Scientist: The target is translation initiation factor IF-1, a small protein that helps bacteria begin protein synthesis. Its sequence is MAKEDVIEFSGTVTELLPNAMFRVKLDNDHEILAHTSGKMRKNRIRVLAGDRVNVEMTPYDLTKGRITFRYK

The starting design, an 89-residue minibinder, is HKPVEVYIAFPEEYRPYADERIDDFVEEVRRALSRGEDIEPVFRKYRAKPLSIVRARLSNGDRVVILFVRMRNRRGRLVPFAMGFIIKN

Folding the sequences together gives this model.
Amino acid sequence: MAKEDVIEFSGTVTELLPNAMFRVKLDNDHEILAHTSGKMRKNRIRVLAGDRVNVEMTPYDLTKGRITFRYK
Amino acid sequence: HKPVEVYIAFPEEYRPYADERIDDFVEEVRRALSRGEDIEPVFRKYRAKPLSIVRARLSNGDRVVILFVRMRNRRGRLVPFAMGFIIKN
């Protein structure tokens, strides 16, 4: 599995969804569903609507992403 | 000609508006990339607007082009979507 084959995007969380999922609108207006990274969950970093985030995506599924960072 | 894999994503609310015109556009872009040709004429032909373009290289050396696009479907509805192309070496 090629974990390093990711592309980074920035965006804004628009909605909190069930099962710890988040709707994120990328800066290019594309909308995805994302989950927080394991590191963020381990560190109990809370993500709220309106938060600016960094998201990792793969080219194989442009509907899903992984939130890896929350901007302060 | 290089083999090119295609991945398409529509926002959920726009999925019902994905139609043959969009499919044809995506295929023409795929073919242009496979031939090493410019894609701008295809965008002009279909009156598609590129919102952003991302280029990357995968760890195996394949090239990636991700295009975020807005265009009208066959019925005139303006549809935003993303398409990813993996150009095999």

Where do they meet?

Colleague: The binder's sheet covers target strand residues I7, F9 and H30 and loop residues D5, N28, P59, Y60 and L62. All structures and binding outcomes here are computed predictions, with no experimental measurement behind them.

Scientist: What about Y7H with M83A? Y7, on the binder's strand 1, rests on target Y60, while M83, on strand 4, grazes target L62.

Colleague: Predicted affinity is higher, making this variant the current lead. H7 still rests on Y60 and adds a hydrogen bond to its backbone, while A83 remains marginal. That bond may explain the gain, though neither mutation is tested alone.

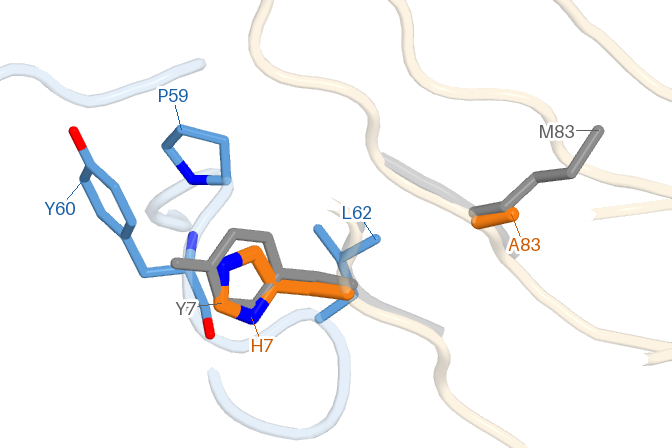
Y7H and M83A near target P59, Y60 and L62, with old side chains gray, new ones orange and target residues blue. Dashes in these pictures mark polar contacts in a single prediction; a bond that most other predictions lack is treated as absent in the text.

Scientist: And E5G with S59Q? E5, on strand 1, brushes target Y60, and loop residue S59 hydrogen-bonds to target D5.

Colleague: The pair lowers predicted affinity. Q59 keeps the backbone bond to D5 and reaches target K3, but loses serine's side-chain bond. G5 makes no lasting contact, and H7's bond shifts to the backbone of target L62. Either change could be responsible.

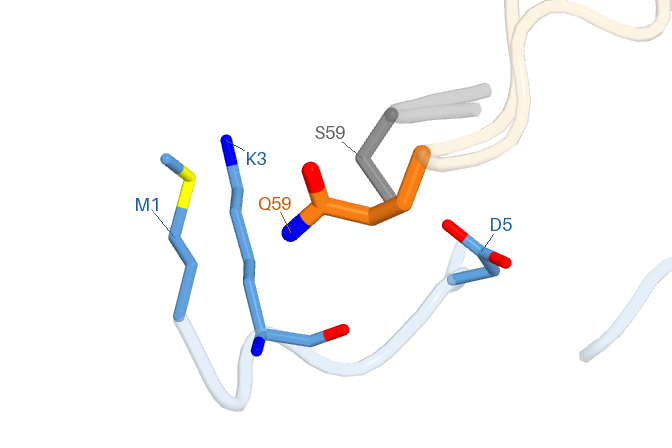
S59Q beside target M1, K3 and D5.

Scientist: What does P80N do? That strand 4 proline has no stable contact with the target.

Colleague: It gives higher predicted affinity and joins the current lead. N80 only skims target D29, but binder P11 now meets target E31, and binder E12 forms a salt bridge with target R23. Removing a rigid proline may let this region settle closer.

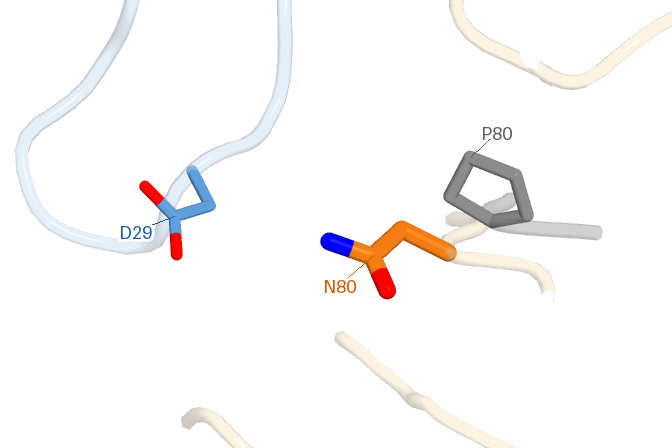
P80N beside target D29.

Scientist: F68, on strand 3, lies against target F9, N28 and H30. How does F68M fare?

Colleague: Predicted affinity is far lower. Methionine touches the same residues, so the contacts alone don't explain it. A flat, rigid ring probably fits against F9 and H30 better than a flexible chain.

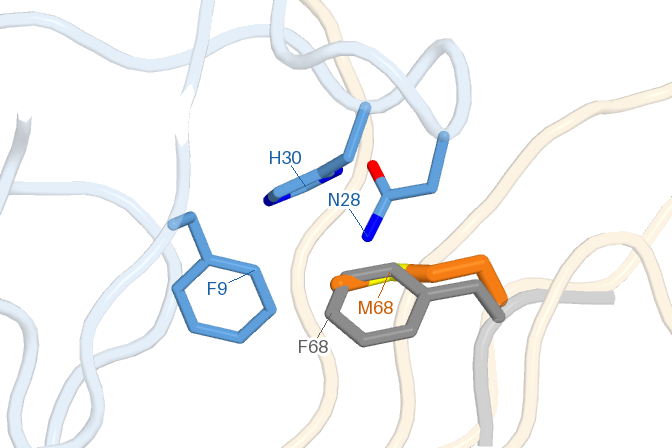
F68M among target F9, N28 and H30.

Scientist: Take P11V with I66W. Loop residue P11 touches target H30 and E31, and I66, on strand 3, touches target I7 and L62.

Colleague: Much lower predicted affinity follows, and the binder cannot be placed reliably. Tryptophan may be too bulky here, though losing the proline could also matter.

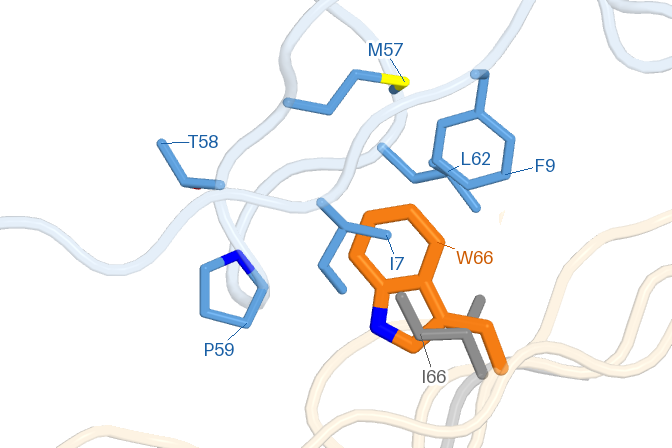
I66W with target I7, F9, P59 and L62.

Scientist: How about A9M with L58Y? A9, on strand 1, contacts target L62 and T63, and L58, on strand 2, contacts target D5.

Colleague: This variant is far lower in predicted affinity. M9 adds target H30, and Y58 bonds to D5's backbone and reaches target P59 and Y60. However, H7's hydrogen bond, E12's salt bridge and P11's contact with E31 disappear, suggesting that the extra bulk displaces the binder.

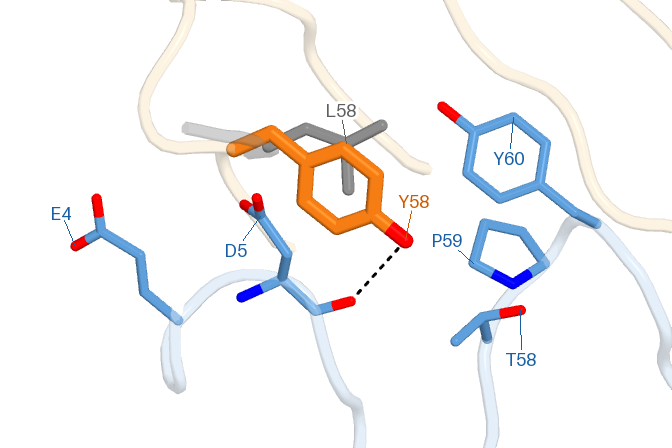
L58Y near target D5, P59 and Y60.

Scientist: On strand 2, S52 hydrogen-bonds to target N28 and A56 sits on target I7. What comes of S52T with A56E?

Colleague: Predicted affinity is essentially unchanged, so neither is kept. T52 retains the bond and adds packing against N28, while E56 hardly reaches I7. Both may be tolerated, or their effects may cancel.

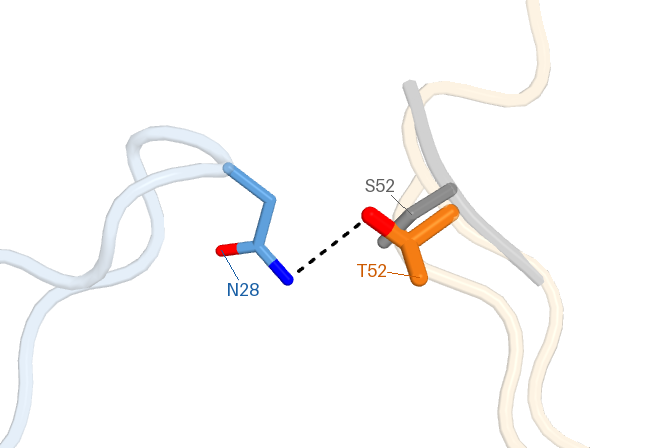
S52T beside target N28.

Scientist: And H7V with A9N? H7 bonds to target Y60's backbone, and A9 nestles against target L62 and T63.

Colleague: Together they make predicted affinity much lower. V7 trades Y60 for L62, and binder A82 loses L62. N9 hydrogen-bonds to target H30 and the L62 backbone, but this may not repay the lost bond or the cost of burying a polar group.

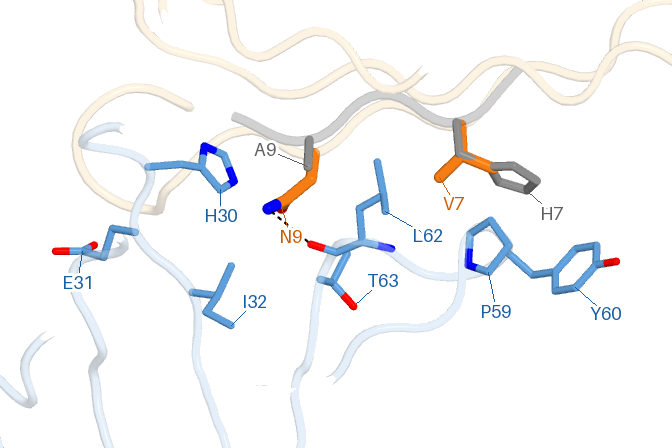
H7V and A9N near target H30, Y60, L62 and T63.

Scientist: A82, on strand 4, lies against target H30 and L62. What happens with A82E?

Colleague: Predicted affinity ends up far lower. E82 gains a hydrogen bond to H30, but binder P11, E12 and F68 lose their links to target E31, R23 and N28, respectively. The space probably cannot accommodate a long, charged side chain.

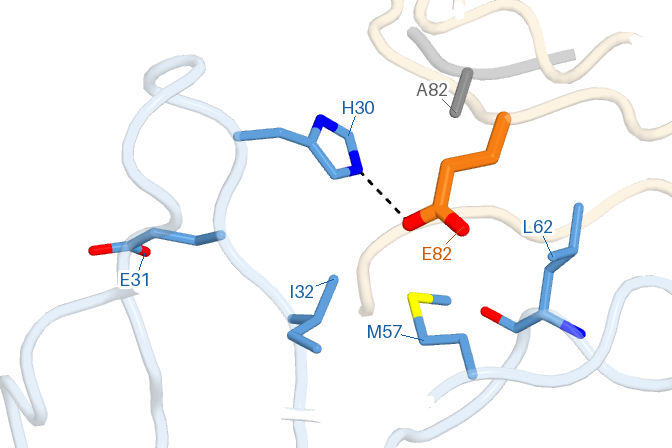
A82E near target H30, E31 and L62.

Scientist: What about A82G with G84I? Along the same strand from A82 and its H30 and L62 contacts, G84 just grazes target L62.

Colleague: The result is much lower predicted affinity, with no dependable binding arrangement. Glycine may remove useful packing, isoleucine may crowd the target's loop, or both.

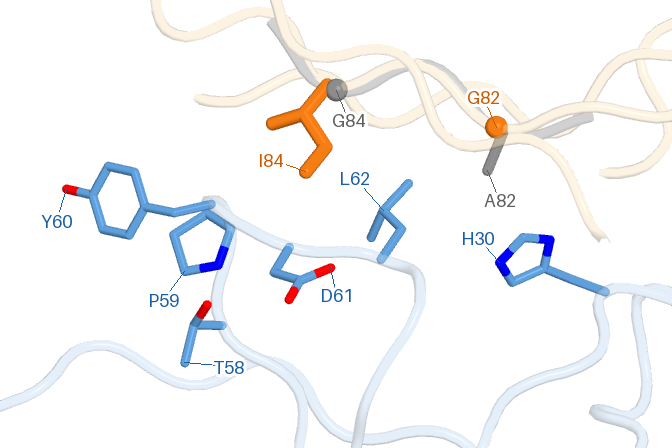
A82G and G84I with target H30, P59, Y60 and L62.

Scientist: And I66F alone, replacing the isoleucine that meets target I7 and L62?

Colleague: Predicted affinity is far lower. F66 keeps those partners and adds target F9, T58 and P59, while binder P11 loses target E31. As with the tryptophan variant, a large ring may wedge the surfaces apart.

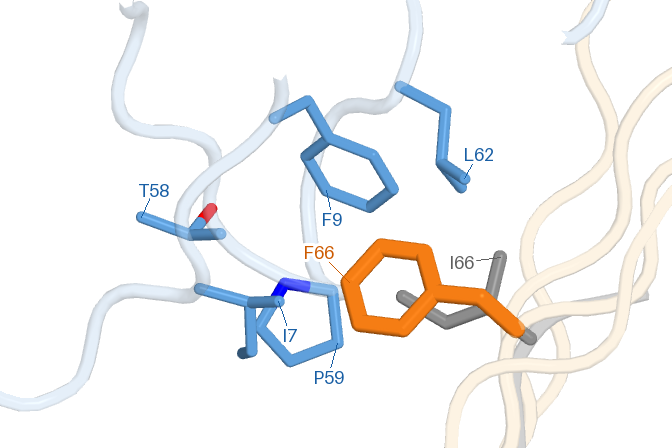
I66F among target I7, F9, T58, P59 and L62.

Scientist: E12, on helix 1, makes the salt bridge with target R23. What does E12L do?

Colleague: It leaves predicted affinity about level, and the current lead keeps E12. Leucine only brushes target R23 and E31. The bridge may be worth little, perhaps because glutamate also sits near the negative E31.

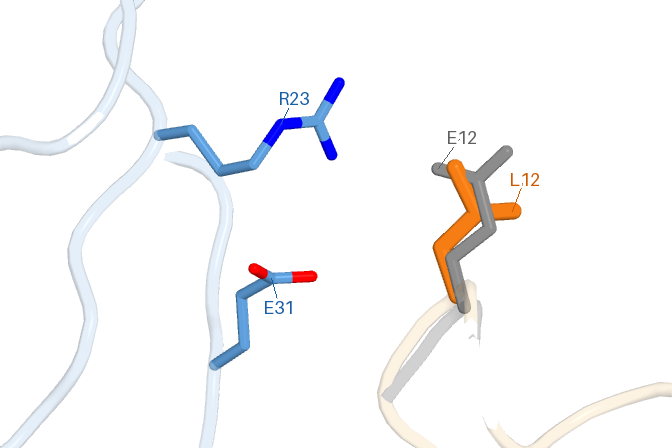
E12L beside target R23 and E31.

Scientist: How does E5L fare, given E5's light touch on target Y60?

Colleague: Its predicted affinity is lower. L5 has no persistent contact, and H7 gains target L62 but loses its bond to Y60, as in the E5G variant. E5 may therefore help orient H7.

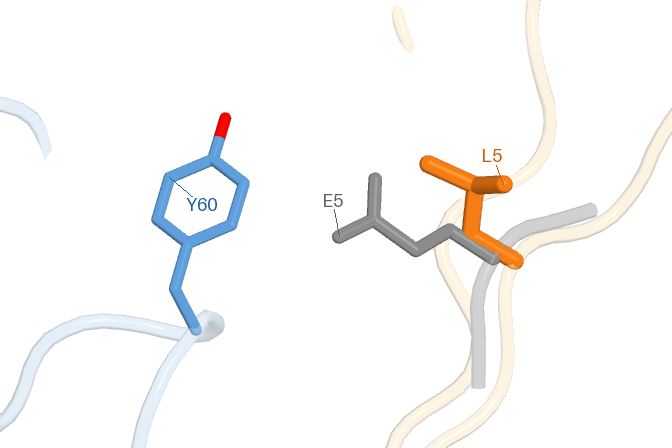
E5L beside target Y60.

Scientist: Consider E5R with A83R. The old residues only skim target Y60 and L62, respectively.

Colleague: Predicted affinity is much lower, and no trustworthy complex emerges to explain why. Losing E5 may contribute, as may two bulky, positive side chains near the interface.

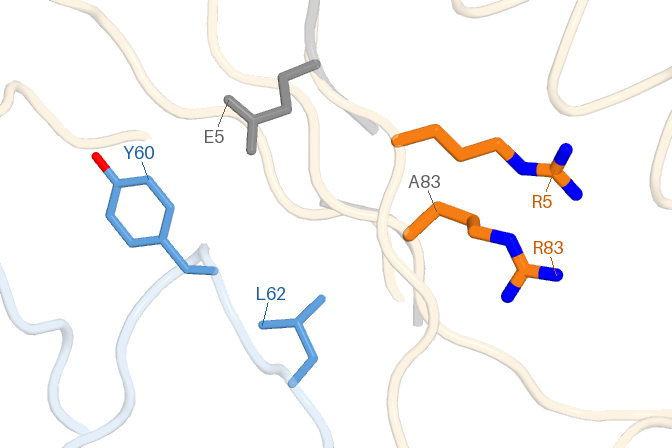
E5R and A83R laid onto the current lead's pose, near target Y60 and L62.

Scientist: What of S52Q with G84S? S52 bonds to target N28, and G84 scarcely meets target L62.

Colleague: Predicted affinity is higher, and both enter the current lead. Q52 bonds to N28 and packs against it. S84 hydrogen-bonds to target P59's backbone and contacts P59 and L62. Serine plausibly fills a small gap, though the credit cannot be divided.

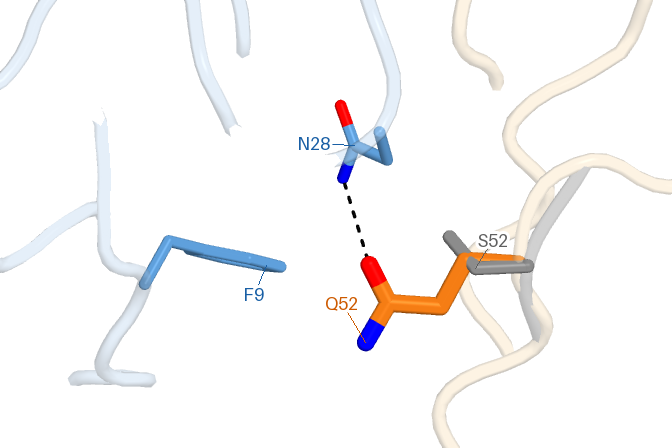
S52Q near target F9 and N28.

Scientist: And Q52G with V64L? Q52 holds target N28, while V64, on strand 3, rests on target P59.

Colleague: That combination has lower predicted affinity. G52 lets go of N28. L64 reaches target I7, but binder I66 loses I7 and binder I86 loses P59. Both the missing bond and crowding could contribute.

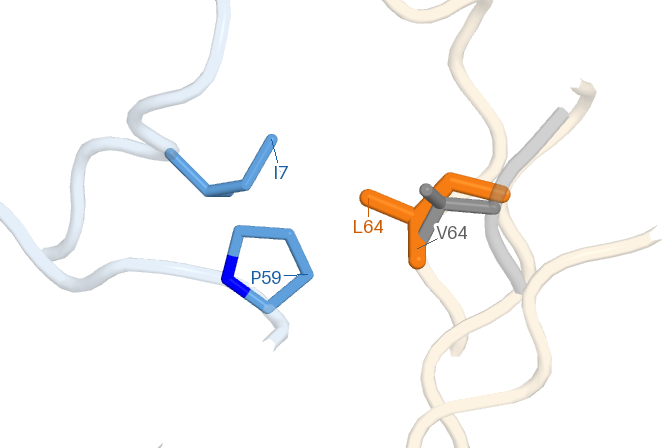
V64L beside target I7 and P59.

Scientist: Which variant ranks best overall?

Colleague: The one carrying Y7H, S52Q, P80N, M83A and G84S, with far higher predicted affinity than the start and a confidently modelled interface. Its sequence is HKPVEVHIAFPEEYRPYADERIDDFVEEVRRALSRGEDIEPVFRKYRAKPLQIVRARLSNGDRVVILFVRMRNRRGRLVNFAASFIIKN

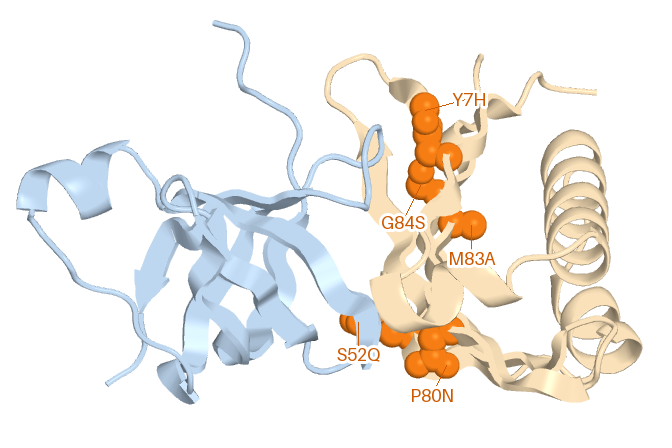
The whole final complex, with the target pale blue, the binder pale orange and side chains that differ from the start as orange spheres.

Scientist: So what does this target want from a binder?

Colleague: The predictions favor a closely fitting hydrophobic sheet: aromatic F68 against target F9 and H30, aliphatic I66 against target I7 and L62, and small A9 and A82 beside L62. Binder V54 covers target F9, while V64 and I86 cover target P59.

Around that core, they favor hydrogen bonds from binder H7 and S84 to the backbone of target Y60 and P59, from Q52 to target N28, and from S59 to target D5. Binder E5 and N80 seem to help indirectly, whereas E12's salt bridge looks dispensable. They disfavor large rings at binder position 66, methionine at 68, glutamate at 82 and, less certainly, bulk at 9 or 84. Added contacts tend not to help when they displace existing ones.